The target is a lipocalin-like domain-containing protein from a Marinimicrobia bacterium.

Target sequence: MRRILILSFALFLFSCEDEKEKTSDSNLVGTWNLSNMGEYENAANCSGAIDNTGWAFAQAFGMTGSLDFKTDGSGTISVTVLGMSESGQFSWSEGKNEFCVEGECIPFKVEGNTLSYDDKQDAYCEDNDGNETSQTSESSCNNAGNIWYDASCTVSEYTKQ

Starting minibinder: KKKKKKNFFLIFFEFPLLFSKMGRVARKNPNPDLIYKFFDRFFDRLKKDSSDEFSDDEIDDLKRRFLERLDKFLKRKFKQ

This is the structural model for those sequences.
Amino acid sequence: MRRILILSFALFLFSCEDEKEKTSDSNLVGTWNLSNMGEYENAANCSGAIDNTGWAFAQAFGMTGSLDFKTDGSGTISVTVLGMSESGQFSWSEGKNEFCVEGECIPFKVEGNTLSYDDKQDAYCEDNDGNETSQTSESSCNNAGNIWYDASCTVSEYTKQ
Amino acid sequence: KKKKKKNFFLIFFEFPLLFSKMGRVARKNPNPDLIYKFFDRFFDRLKKDSSDEFSDDEIDDLKRRFLERLDKFLKRKFKQ
């Protein structure tokens, strides 16, 4: 029965081993379309049920998005919001689950035809200029007339075309 | 050298984050005033963070266009 703990330890080291390579099943090359945005129930661990009410807002604002991974290690990310479109170039490497823009990289996961990445934010106090303040508690933040944001973890999900 | 990097992060991180925060507020609180407050603060910050790329008038016009969609969406969500 304690071999299950060893299995858990092996999963911790699993990044060096075999079946983690099933990310290769995804074949990153191709076009992936934004299909969901949500907030995890457990913000600290980016886990649990996903509430996608924010996706309803995104759709109301006409948000669409795509990632196009090309064979030469380049790619194009495209987004439309309110009929306004922007695109950008990213780089990626086979064997690394991240895409990078000018040296800033976003790690992602691929499971079947779904590519996803998380955006985790710690709780913080924000002033009217959008800057983080010195208040580190909700009560002190509110007493200073600022806005408290609880910790959150949001996910963006793309489905392969 | 105006960098696409700012626009890239605005579109791929800031807008999704704003939509997620509005979604979280809407789920927790049936009063839409907090959603409008987040909306106002987002665009106030956007003016400051993008002042080298966009004029205040351009951001105000964008905010107005967003607000029209937001008003319709919230009326359907909270009136019906």

Every structure and binding outcome here is a computational prediction, not a measurement.

What happens when the binder's first helix has lysine 5 changed to arginine and serine 20 to methionine? The design is predicted to bind far better. Ser20 only grazed the target, whereas Met20 settles against target Met37, Gly38, Glu39, Gly54 and Thr154. Arg5 trades target Glu102 for Phe14. Filling space with a long, nonpolar side chain is the likelier benefit, though neither edit is tested alone. Both carry forward into the reference, the best design so far.

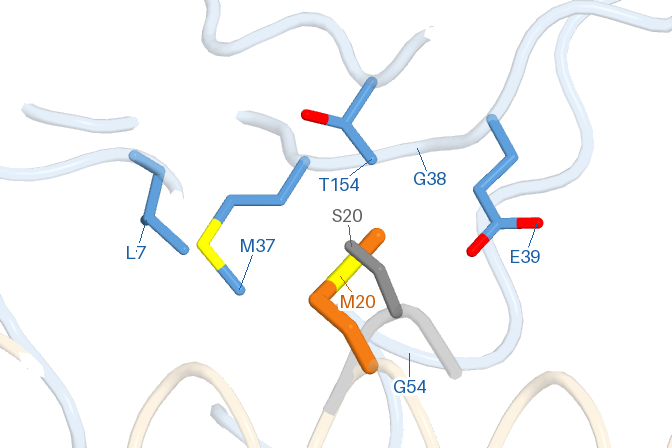
Serine 20 to methionine, with the old side chain gray, the new one orange, and target residues including Met37, Glu39 and Thr154 blue. Here and below, any dashes link polar atoms that lie close in one sampled model; some don't hold up in repeat predictions, and the text doesn't count them.

How about leucine 17 to methionine and phenylalanine 19 to methionine, just alongside? This is expected to be a far weaker binder than the reference. Met17 finds target Asp119 and Thr154, but the binder shifts. Phe19 lay against target Phe57, Ala58, Phe61, Met63 and Val81, and Met19 keeps only Phe57, suggesting that a slender chain covers this hydrophobic patch poorly.

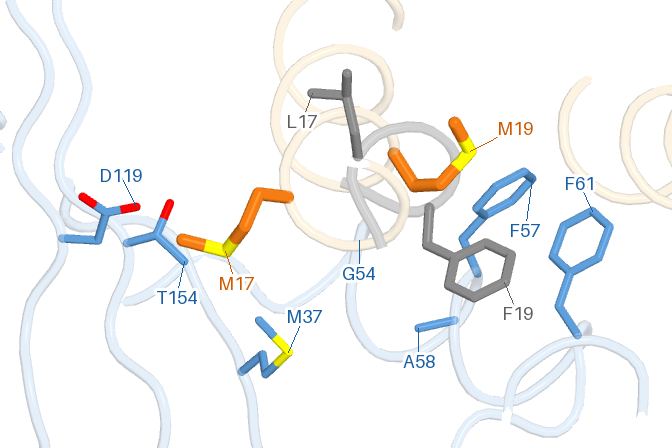
Phenylalanine 19 and leucine 17 to methionine, with target Phe57, Phe61, Asp119 and Thr154.

How does the third helix take phenylalanine 73 to leucine and leucine 74 to lysine? Predicted binding is far worse. Leu73 keeps target Phe57 and Ala60 but loses Ala56, while Lys74 gives up the leucine's contact with target Phe57. Removing nonpolar cover from that ring may be the cost.

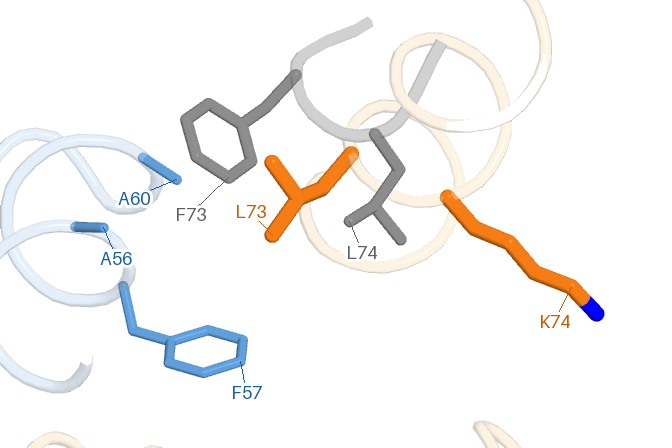
Phenylalanine 73 to leucine and leucine 74 to lysine, with target Ala56, Phe57 and Ala60.

What do proline 16 to serine and lysine 48 to histidine do? They are expected to make a much weaker binder. Pro16, in the first helix, rested on target Leu7 and Met63, while the polar serine merely brushes Met37 and Met63. In the second helix, His48 loses the lysine's salt bridge to target Asp129. The binder moves, and either loss could contribute.

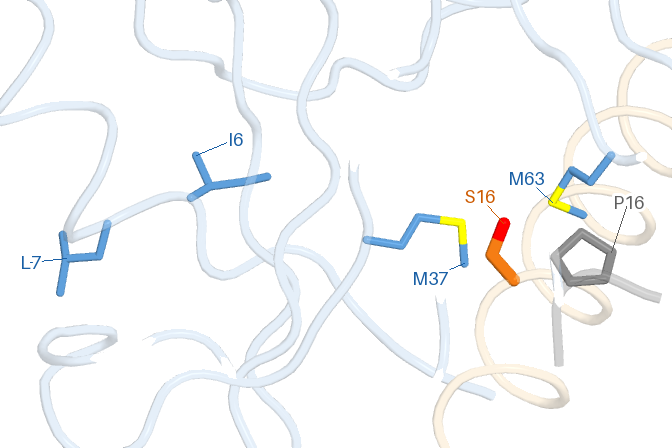
Proline 16 to serine, with target Leu7, Met37 and Met63.

What comes of phenylalanine 38 to glutamate, in the second helix? The design is predicted to bind better and becomes the reference. Phe38 had no lasting target contact. Glu38 just reaches target Tyr149, which gains a hydrogen bond from binder Arg41, although binder Arg24 loses one to target Ser152. The carboxylate may help position Arg41, since its own light contact explains little.

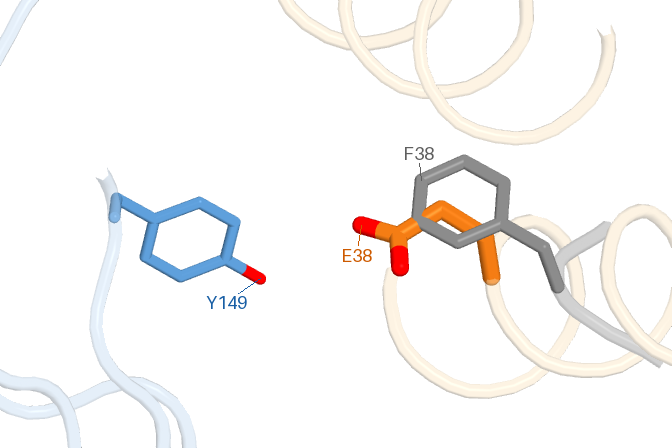
Phenylalanine 38 to glutamate, with target Tyr149.

Where do phenylalanine 12 to leucine and leucine 70 to isoleucine lead? This design is predicted to bind worse. Phe12 reached from the first helix across the target's strands. Leucine retains target Val79 and Glu86 but lets go of Leu7, Ile77 and Ser87. Ile70 keeps target Phe61 and loses Phe57. Both replacements are hydrophobic, so reach and shape probably matter too.

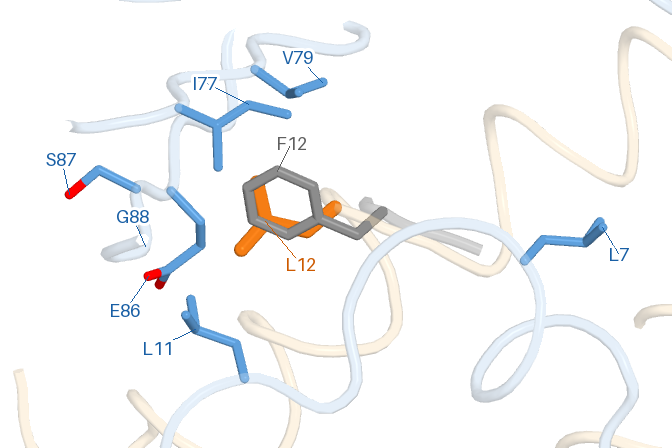
Phenylalanine 12 to leucine, with target Ile77, Val79, Glu86 and Ser87.

What if a round combines phenylalanine 8 to tyrosine, isoleucine 11 to leucine, phenylalanine 15 to histidine and arginine 69 to glutamine? The result is expected to be a far weaker binder. The helices sit differently, and neither Tyr8 nor Leu11 holds the target, where Ile11 had touched target Val79, Met84, Ser85 and Glu86. His15 keeps target Val81 but loses Met84, while Gln69 preserves the arginine's partners. The trouble seems to lie along the first helix.

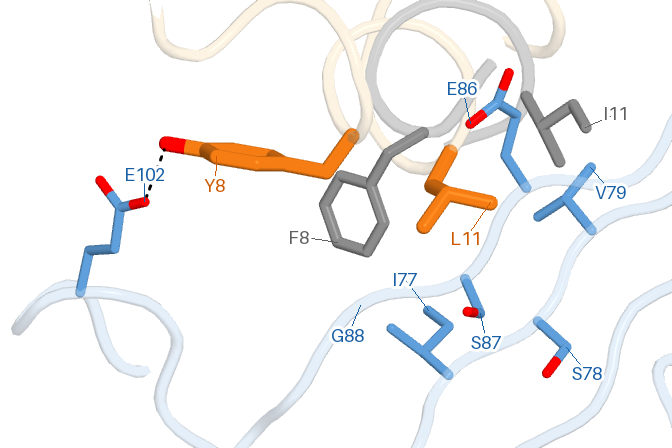
Isoleucine 11 to leucine and phenylalanine 8 to tyrosine, with the old binder overlaid on the new pose beside target Ile77, Val79 and Glu86.

How does phenylalanine 8 to tyrosine fare alongside phenylalanine 13 to asparagine, phenylalanine 66 to aspartate and phenylalanine 73 to isoleucine? This set is predicted to bind far worse. Tyr8 gains hydrogen bonds to the target backbone at Ala10 and Leu11, Asn13 makes only glancing contact, and Ile73 trades target Ala56 for Phe61. Asp66 loses target Val81 and Met84 and puts a charge against Phe61 and Leu82, plausibly a costly mismatch.

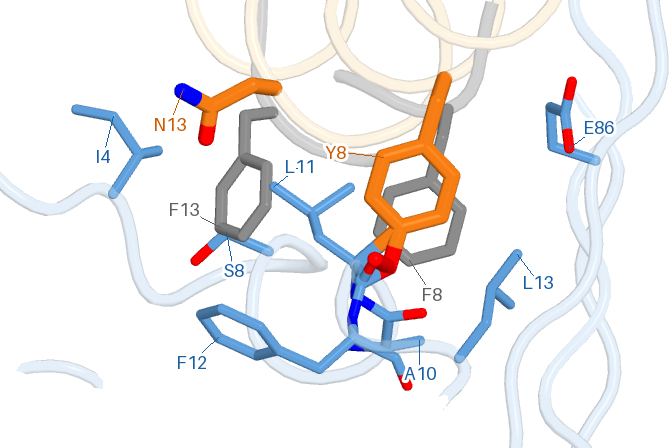
Phenylalanine 8 to tyrosine and phenylalanine 13 to asparagine, with target Ala10, Leu11, Leu13 and Glu86.

What about phenylalanine 8 to threonine with phenylalanine 19 to tryptophan? A much weaker binder is expected. The short Thr8 loses target Leu11 and hardly reaches Glu86. Trp19 gains target Phe57 but gives up Met63 and Val81, and the binder is displaced. The larger ring may fit less well, though its effect cannot be separated from the loss at position 8.

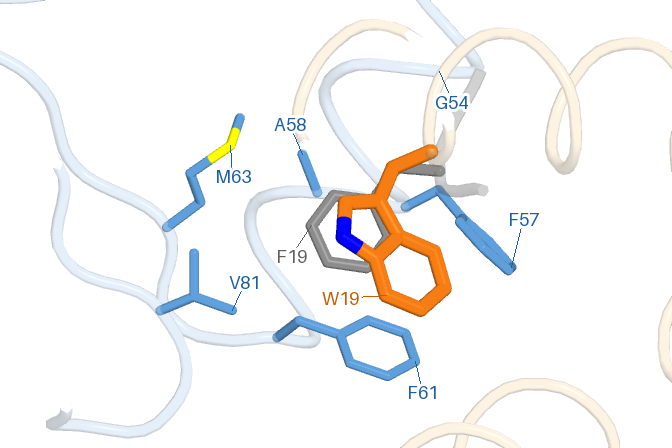
Phenylalanine 19 to tryptophan, with target Phe57, Phe61, Met63 and Val81.

What does proline 16 to arginine do on its own? It is predicted to bind far worse. Where proline lightly touched target Met37 and Met63, arginine leans on Met37, forms a salt bridge with Asp119 and hydrogen-bonds to Thr154. But the binder repositions, and its Ile11 leaves target Val79 and Met84. Accommodating the long, charged chain apparently costs more than the new bonds return.

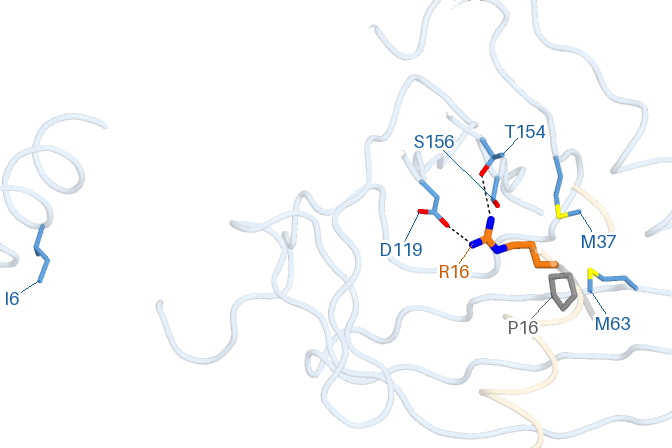
Proline 16 to arginine, with target Met37, Met63, Asp119 and Thr154.

How do phenylalanine 13 to lysine, leucine 17 to lysine, lysine 21 to glutamine and aspartate 44 to lysine play out? The design is expected to be a stronger binder, and all these edits enter the reference. With the binder shifted, Lys13 forms a salt bridge to target Glu104 in place of contacts with Arg3 and Leu7. Lys17 grazes target Asp119, and Gln21 keeps target Tyr149 while losing a bridge to Glu126. Position 44, formerly unengaged, now pairs with target Asp129 and hydrogen-bonds to the Asn128 backbone. Positive charge probably suits these acidic surroundings, though no single edit can take the credit.

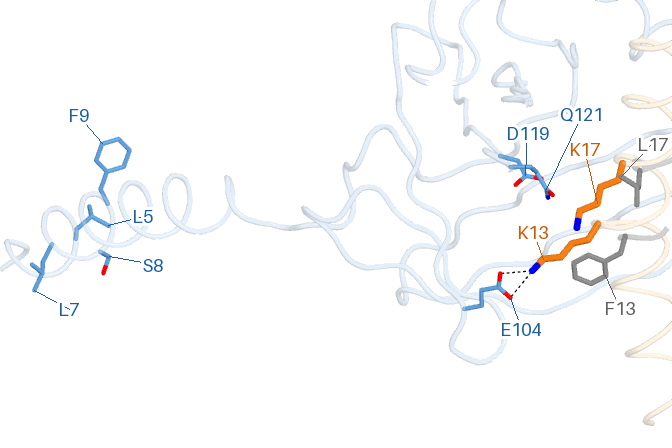
Phenylalanine 13 and leucine 17 to lysine, with target Leu7, Glu104 and Asp119.

What follows from phenylalanine 19 to tryptophan, glutamine 21 to aspartate, arginine 27 to leucine and leucine 74 to valine? The design is predicted to bind much worse. Asp21 brings negative charge close to target Glu39, and Leu27 forfeits a salt bridge to target Asp51. Trp19 and Val74 both lose target Phe57. Repulsion and thinner packing may each play a part.

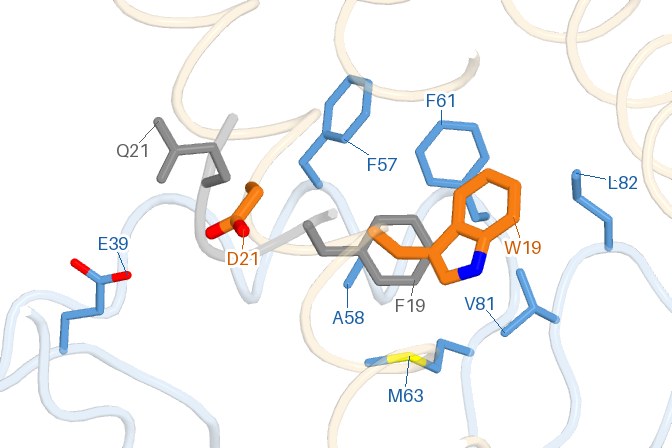
Phenylalanine 19 to tryptophan and glutamine 21 to aspartate, with target Glu39, Phe57, Phe61 and Leu82.

What is the effect of phenylalanine 73 to isoleucine alone? Predicted binding is about the same, and the reference stands. Isoleucine keeps target Phe57 and Ala60 and exchanges Ala56 for Phe61. An aromatic ring seems dispensable here, which hints that the earlier setbacks involving this position owed more to the accompanying edits.

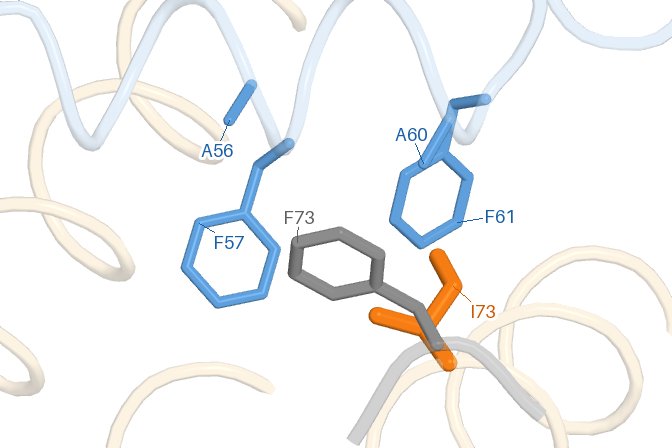
Phenylalanine 73 to isoleucine, with target Ala56, Phe57, Ala60 and Phe61.

How does the binder respond to arginine 5 to alanine, isoleucine 11 to leucine, phenylalanine 12 to tyrosine and leucine 70 to glutamate? It is expected to be a weaker binder. Ala5 loses the salt bridge to target Glu102, and Tyr12 loses target Phe99 and Ile106, while Leu11 keeps most of its neighbors. Glu70 leaves target Phe57 and sets a charge beside Phe61, probably a poor match.

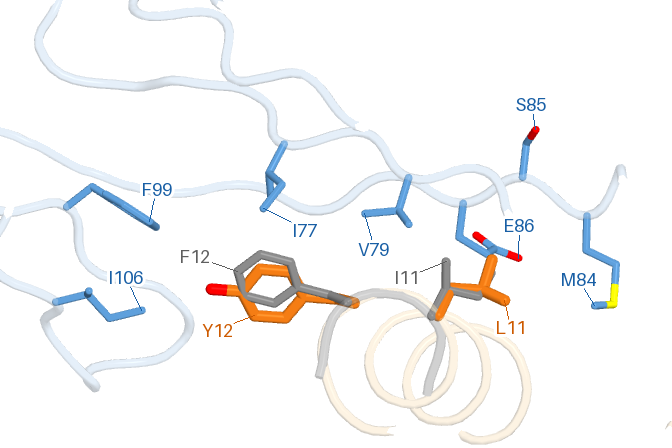
Isoleucine 11 to leucine and phenylalanine 12 to tyrosine, with target Val79, Met84, Phe99 and Ile106.

What if phenylalanine 12 to tyrosine is paired with methionine 22 to phenylalanine? The design is predicted to bind about as well as the reference, which stays in place. Tyr12 again keeps target Ile77 and Val79 without Phe99 and Ile106, and Phe22 meets target Phe57 as methionine did. Unless the edits offset each other, both seem tolerated, pointing to the other edits for the previous round's decline.

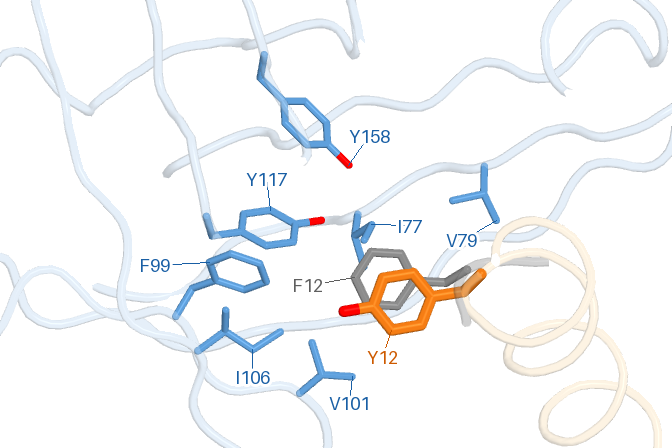
Phenylalanine 12 to tyrosine, with target Ile77, Val79, Phe99 and Ile106.

The best design overall comes from the eleventh round. It carries Arg5, Lys13, Lys17, Met20, Gln21, Glu38 and Lys44, and is predicted to bind far better than the start, with a confidently modelled interface.

Final sequence: KKKKRKNFFLIFKEFPKLFMQMGRVARKNPNPDLIYKEFDRFFKRLKKDSSDEFSDDEIDDLKRRFLERLDKFLKRKFKQ

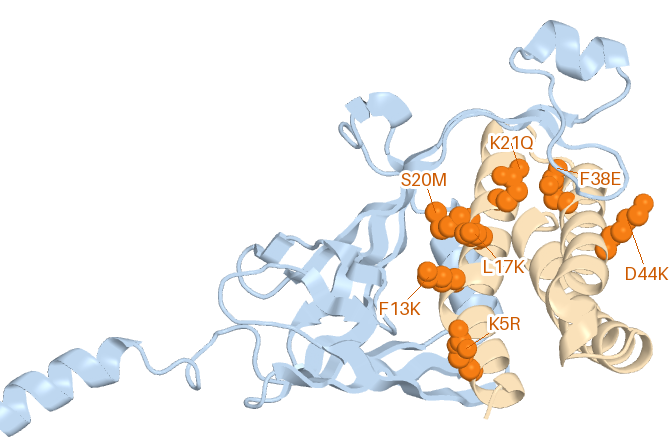
The final complex, with the target pale blue, the binder pale orange, and side chains that differ from the start as orange spheres.

The predictions favor a closely fitted hydrophobic center. On the binder's first helix, Phe8, Ile11 and an aromatic ring at 12 cover the target strands around Val79. Compact Pro16 rests on target Met63, Phe19 spans the patch around target Phe61, and Met20 fills the space beside target Met37. The third helix does best with nonpolar side chains at 66, 70, 73 and 74, facing the target's Phe57, Phe61 and their neighbors.

Around that center, the favored side chains are mostly positive: binder Arg5, Lys13, Arg27 and Lys44 meet target Glu102, Glu104, Asp51 and Asp129, respectively, while binder Glu38 and Arg41 hydrogen-bond to target Tyr149. Although most of the evidence comes from combined edits, the predictions argue against charges on the hydrophobic patch, an acid near target Glu39, smaller side chains at binder positions 8 and 12, and replacing binder Pro16 or Phe19, even when the replacement makes attractive new contacts.